The target was a DinB family protein from Nonomuraea.

Target sequence: MTAHDEDPAIAVADMVAHVLRLAATWTRWDGVPRHVDDRVYTPHKAIRRVADHMIDHLAEVEARLAGLPTIPDHWHASAITTEQDMAPFTKDDLDEAVSRLNRLAQIWTVRLGSLTEHRLDNSPGEGWSIRRVALHLAGSTYYADAVGVMPE

Starting minibinder sequence: VLSPEEVARRVAEVKRLMREYLRRNPGRVRGSPAYFRLWILYDRVMVAAARDAASLERARRAFLEALRRLEQ

Here is the predicted structure of the unmutated complex.
């Protein structure tokens, strides 16, 4: 595999760039929720799910690096579709999404770039290494792909 | 406690009803609260199916009631 496949900072940055490229088309969303893998997705839900994953996993990574025990994720509300998720996706919504996701990507890339290979690849017991967590996070393109590109 | 087969059957019924509703009602109007509520309740059935029988039954009842109101 190439160094790119193993570089978690690049993978996270590429994920955010991909999400925002699709989101740029969502001001033309037809108002029809997307049904993928038995779940419901909309432009607002996709942005919220990506941001929530970036925040939750950052909290996990930062706690581990600070030597703190990680708090189990008992929060499943992020997966639940809300009425706000059904709202139109406006130009103001896109501007907020661009700002929020790019700021989160900056922190992720700085943090990942600051770690040695040893710290990236250390697996706590049977748990995931930080590299694996970041590469899993990069799979968040799924939420944007579920909504897809809105045609002109 | 519902068997996995019974859970799947109840989920399949909700999927079938939703597909039929969408087929009969093309061109949904953006901003229709009842239409969006139906989608929210549909998704709650899918979430509840992975949890437990009581949650599935509550979600299924809510979905069916919402669908019934839309088809009045």

All structures and changes in binding described here came from computation, not from experiment.

The first step, Arg30Thr in a loop of the binder, reduced predicted binding. Arg30 had rested against the target's loop residue Asp30, and with threonine the binder could not be placed reliably. The shorter, uncharged side chain probably lacked arginine's reach toward this acidic spot. The starting design remained the incumbent, the best design so far.

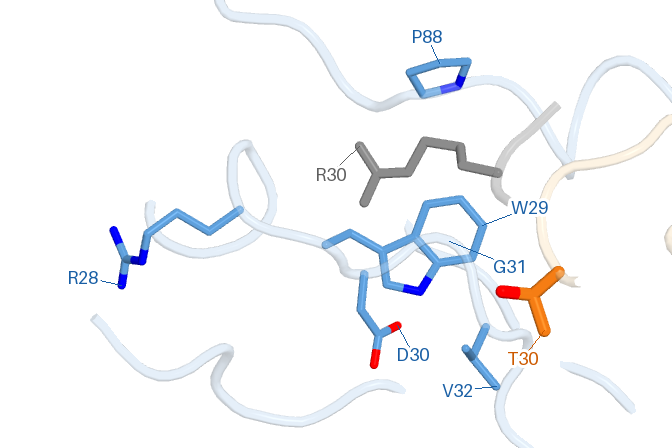
Arg30Thr beside target Trp29, Asp30 and Gly31, with the old side chain gray, the new one orange and target residues blue. Here and below, any dashes link polar atoms that lie close in one sampled model; the text counts only contacts that most of the models share.

Ile40Gln and Asp43Tyr, made together in the binder's second helix, were also expected to hurt. Ile40 had lain against target Thr82, Glu83 and Met86. Asp43 had formed salt bridges with target Arg39 and Lys45, and hydrogen bonds to Thr81 and the Val40 backbone. The variant had no dependable pose and was dropped. Either making a hydrophobic contact polar or replacing a compact acid with a bulky ring could have been responsible.

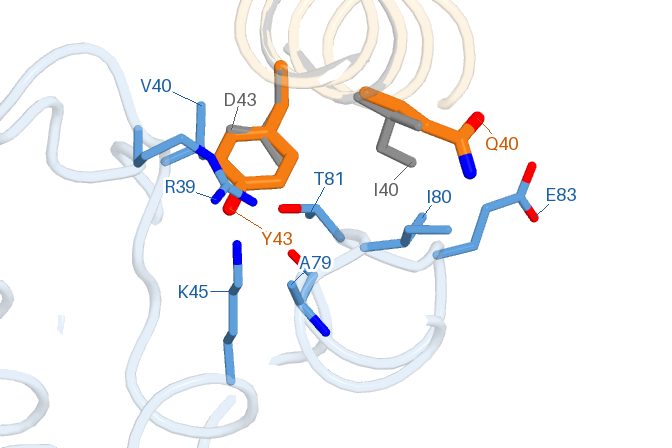
Ile40Gln and Asp43Tyr with target Arg39, Val40, Lys45, Thr81 and Glu83.

With Phe36Tyr, earlier in the same helix, computed binding went up sharply. Phenylalanine had packed against target Met86. Tyrosine kept that contact, added packing against Gly31 and Pro33, and hydrogen-bonded to the Gly31 backbone. Since the side chains differ only by a hydroxyl, that group likely tied the ring to the target's loop without sacrificing its hydrophobic contact. This variant became the incumbent.

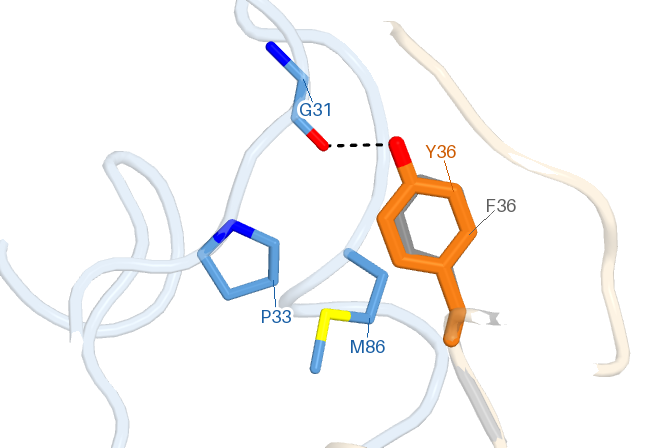
Phe36Tyr with target Gly31, Pro33 and Met86.

The next step combined Arg51Tyr in the second helix with Leu56Phe in the third, and predicted binding was essentially unchanged. Tyr51 leaned on target His76 as the arginine had, while neither residue at binder position 56 made lasting contact with the target. Binder Met46 lost its contact with target Asp38, at no evident net cost. Neither mutation was kept.

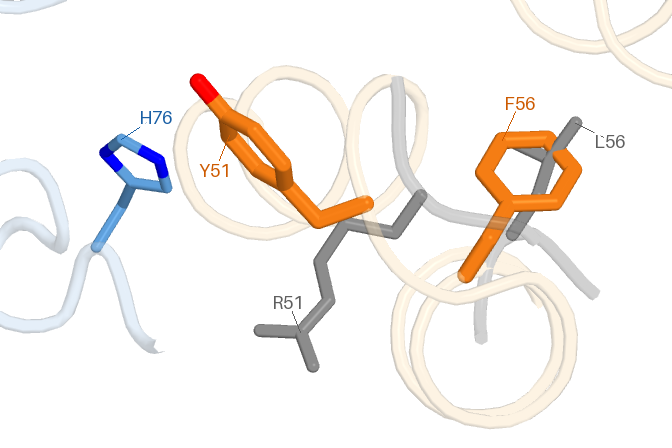
Arg51Tyr and Leu56Phe, shown with target His76.

Arg51Tyr alone was predicted to be tolerated, with no real gain. Both a guanidinium group and an aromatic ring can lie against a histidine, which may be why target His76 accommodated either. The incumbent stayed as it was.

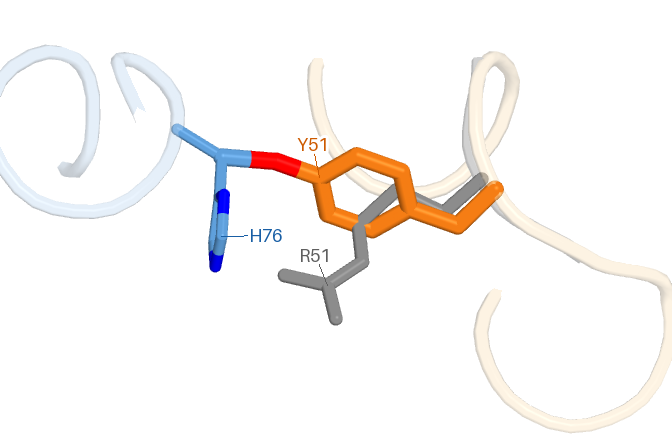
Arg51Tyr next to target His76.

Pairing Lys15Arg in the first helix with Tyr36Asp greatly reduced predicted binding. Lys15 had made a salt bridge with target Asp38, and Tyr36 had spanned target Gly31, Pro33 and Met86; no convincing complex emerged once they were changed. Arginine preserves the positive charge, whereas aspartate puts a short acid where a ring had met largely nonpolar partners. Position 36 was therefore the likelier culprit, although this rejected pair could not establish that.

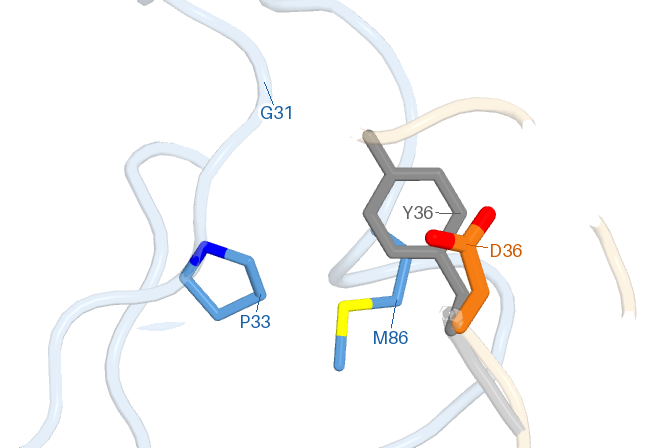
Tyr36Asp with target Gly31, Pro33 and Met86.

Asp43Val was predicted to be severely damaging. Valine could offer neither a charge to target Arg39 and Lys45 nor side-chain hydrogen bonds to Thr81 and the Val40 backbone, and the binder's placement became uncertain. Together with the earlier variant carrying tyrosine here, this suggested that the site called for a small carboxylate to satisfy its basic and polar groups. Asp43 stayed.

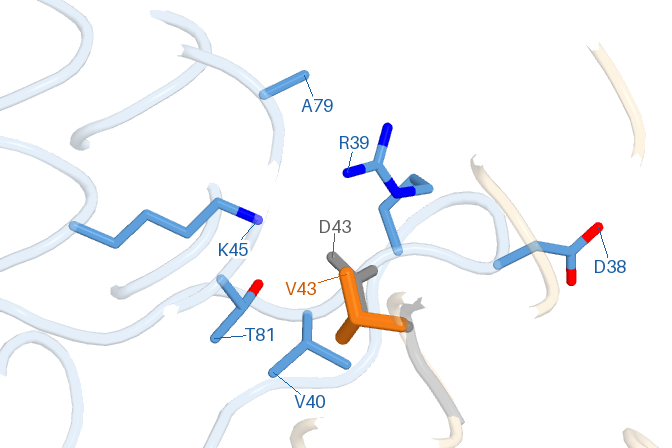
Asp43Val among target Arg39, Val40, Lys45 and Thr81.

Val47Ile, a turn further along the second helix, left computed binding about level. Valine had only grazed target Arg39, Ala79 and Ile80, and the larger isoleucine settled against Arg39 and Ile80. The contacts did not explain why closer packing brought no benefit, and valine was retained.

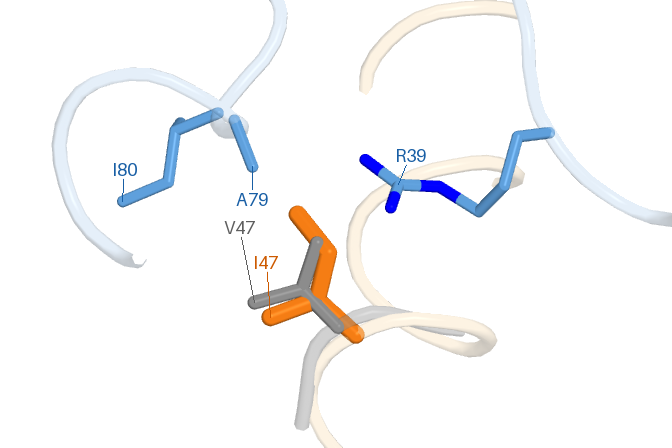
Val47Ile near target Arg39, Ala79 and Ile80.

The Tyr36Glu variant was predicted to bind far more weakly and was discarded. It gave no trustworthy pose, having lost the ring that covered target Pro33 and Met86 and the hydroxyl that reached the Gly31 backbone. This time the mutation stood alone, supporting the idea that an acid was a poor substitute for an aromatic residue here, perhaps because it had to shed water with no opposite charge to meet.

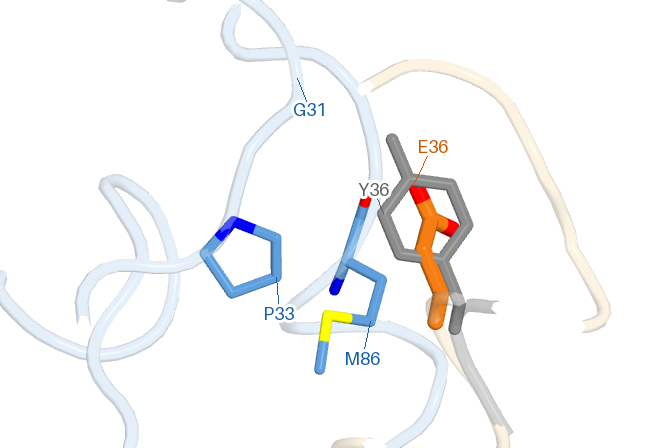
Tyr36Glu with target Gly31, Pro33 and Met86.

Computed binding went down when Trp39Phe and Met46Arg were introduced together in the second helix. Trp39 had covered target Pro33, His35 and Val40, and the smaller ring no longer reached His35. Where Met46 had touched target Asp38, Arg46 lay against target Arg39, bringing like charges together.

The effects spread across the interface. Binder Asp43 lost its salt bridge to target Arg39 and its hydrogen bond to the Val40 backbone, and binder Arg19 replaced Lys15 as the salt-bridge partner of target Asp38. Binder Leu22 gained contact with target His35, and binder Tyr42 a hydrogen bond to the Asp38 backbone, but these apparently did not compensate. The smaller ring, the repulsion or both may have been at fault, and the incumbent stood.

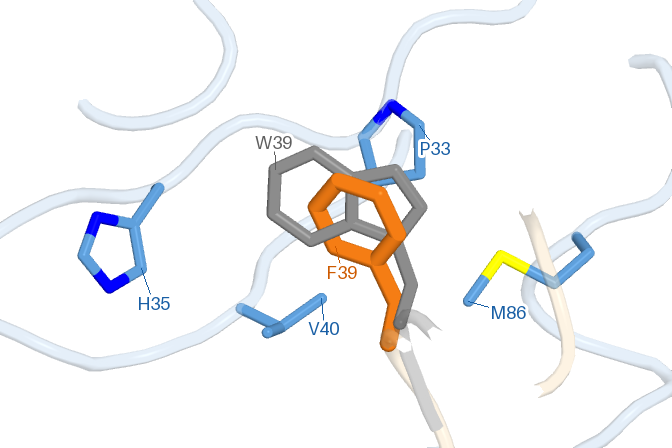
Trp39Phe with target Pro33, His35, Val40 and Met86.

Tyr42Arg, in the middle of that helix, was expected to hurt badly. Tyr42 had hydrogen-bonded to target His35 and packed against both His35 and Val40, on the target's strands. With arginine, no reliable binding mode was found. A flexible cation probably could not reproduce the ring's fit, and nearby target Arg39 may have made the charge unwelcome. The tyrosine was kept.

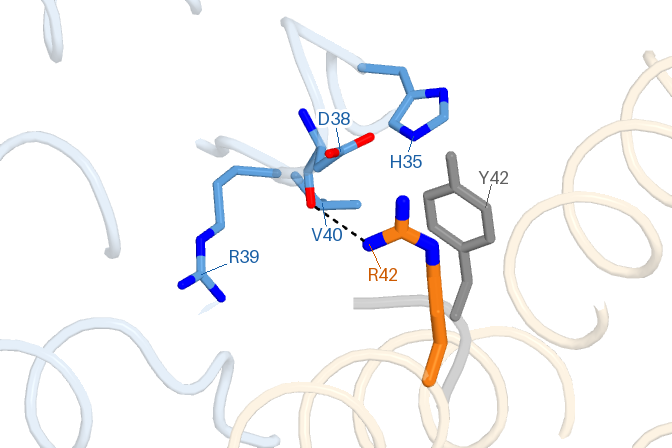
Tyr42Arg with target His35, Asp38, Arg39 and Val40.

Ala50Lys together with Arg51Tyr, toward the end of the second helix, improved predicted binding. Ala50 had made no persistent contact, and Lys50 came close to target Arg39, ordinarily an unfavorable pairing. Tyr51 kept the contact with target His76, while binder Ile40 gained one with target Thr81. Because Arg51Tyr alone had been neutral, the gain seemed to require Lys50, by itself or with the tyrosine, though the contacts offered no clear reason. Both mutations passed into the new incumbent.

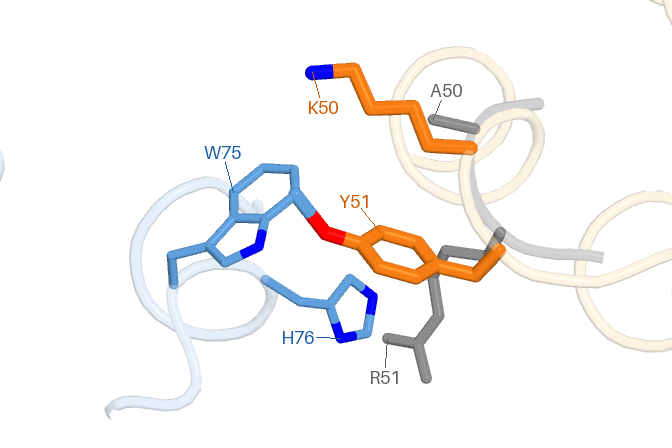
Ala50Lys and Arg51Tyr, shown with target Trp75 and His76.

A step combining Tyr36Trp and Tyr42Lys sent computed binding steeply down. In the incumbent, Tyr36 hydrogen-bonded to the backbone of target Gly31, and Tyr42 to target His35 and the Asp38 backbone. The variant could not be positioned with any certainty and was set aside. Tryptophan is bulkier and lacks the hydroxyl, while lysine repeated the exchange of a ring for a cation at position 42, so either could have contributed.

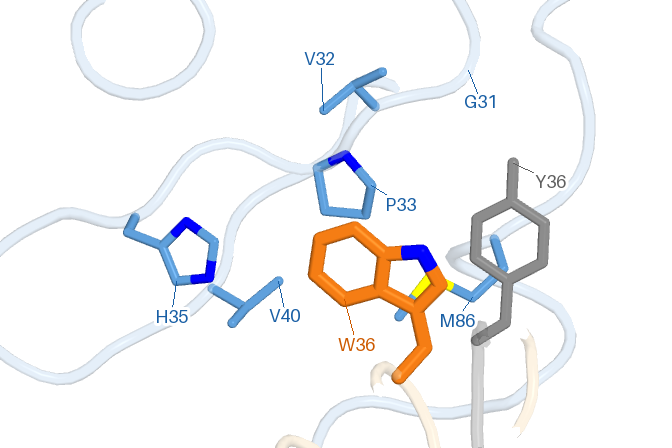
Tyr36Trp with target Gly31, Pro33, His35 and Met86.

Arg44Lys, in the second helix, made little difference to predicted binding. Arginine had just brushed target Ile80 and Thr81, and lysine, carrying the same charge, rested on Ile80. Binder Val47 gained packing against target Ala79 and Ile80, while binder Met46 lost it against Asp38. These small shifts may have offset each other, and the mutation was not adopted.

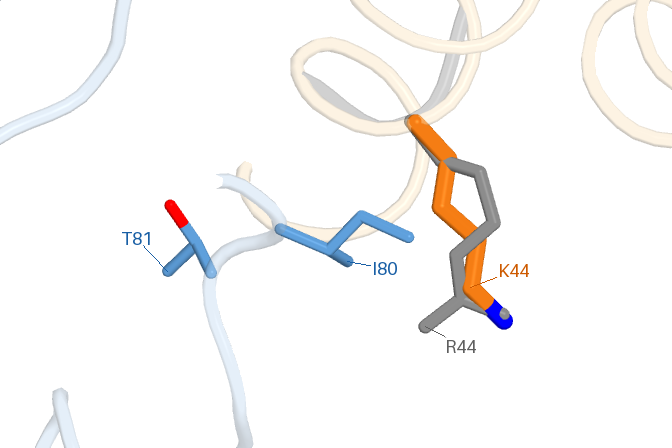
Arg44Lys beside target Ile80 and Thr81.

Met18Phe in the first helix and Arg58Glu in the third were jointly predicted to be advantageous. Met18 had had no stable partner on the target, but Phe18 packed against His35; binder position 58 made no steady contact before or after. Binder Leu22 also reached target His35, binder Arg19 formed a salt bridge with target Asp38, and binder Val47 met target Ala79. Binder Lys50 was no longer close to target Arg39. The new ring plausibly helped seat the first helix on the target, but an indirect effect of the charge reversal could not be excluded. Both mutations were carried forward.

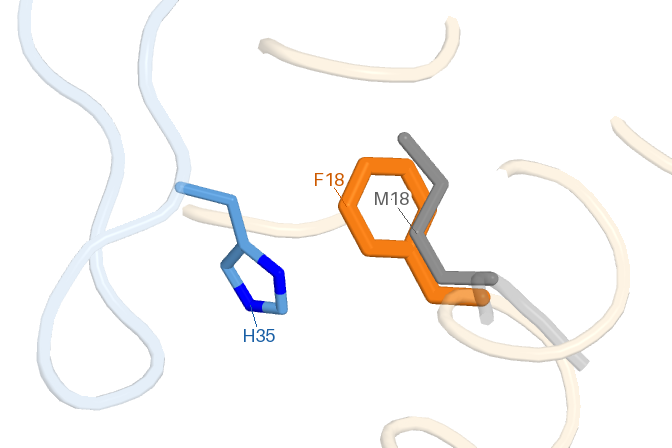
Met18Phe next to target His35.

Predicted binding fell drastically with Trp39Gly. The indole had stretched across target Pro33, Arg34, His35 and Val40, and without it the binder had no well-defined position. Glycine removed that broad packing surface and may also have loosened the second helix. The incumbent kept its tryptophan.

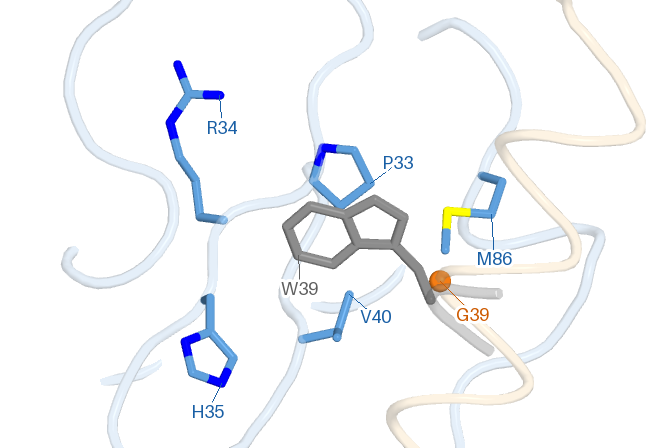
Trp39Gly with target Pro33, Arg34, His35 and Val40.

Val1Gly at the binder's N terminus and Ser32Asp in the loop before its second helix were predicted to be tolerated, leaving binding much the same. Neither position engaged the target consistently with its old or new residue, which probably explained the lack of effect. The pair was not retained.

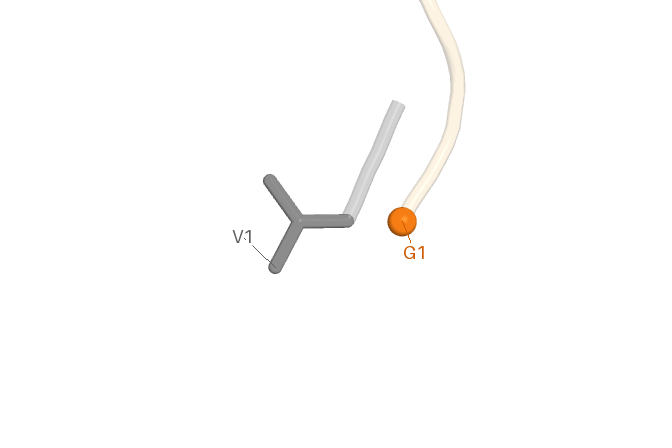
Val1Gly, with no target residue near enough to be drawn.

The best design overall thus carried Met18Phe, Phe36Tyr, Ala50Lys, Arg51Tyr and Arg58Glu. It was predicted to bind far more tightly than the starting design, with a confidently modelled interface.

Final minibinder sequence: VLSPEEVARRVAEVKRLFREYLRRNPGRVRGSPAYYRLWILYDRVMVAAKYDAASLEEARRAFLEALRRLEQ

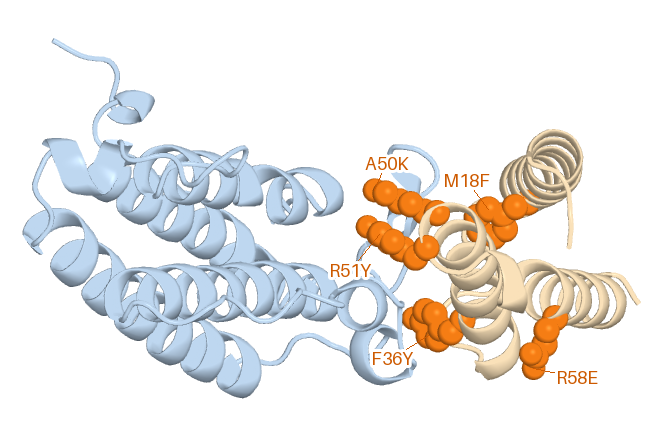
The whole final complex, with the target pale blue, the binder pale orange and side chains that differ from the start as orange spheres.

The predictions favored an interface carried by the binder's second helix. At position 36 they preferred tyrosine, with a ring for target Pro33 and Met86 and a hydroxyl for the Gly31 backbone. They favored broad aromatic cover of target His35 and Val40 by binder Trp39 and Tyr42, and a compact acid at position 43 to meet target Arg39, Lys45 and Thr81. Nonpolar Ile40, Met46 and Val47 filled out the binder's face, while position 51 accepted arginine or tyrosine against target His76.

Beyond that helix, the favored design kept the long, basic Arg30 by target Asp30, laid hydrophobic Phe18 and Leu22 on target His35, and offered positive Lys15 and Arg19 to target Asp38. Phe18, Lys50 and Glu58 arrived only in paired mutations, so their individual worth remained open. The predictions argued most clearly against an acid at binder position 36, removing the ring at 39, a cation at 42, a nonpolar replacement for the acid at 43, and shortening Arg30 to threonine.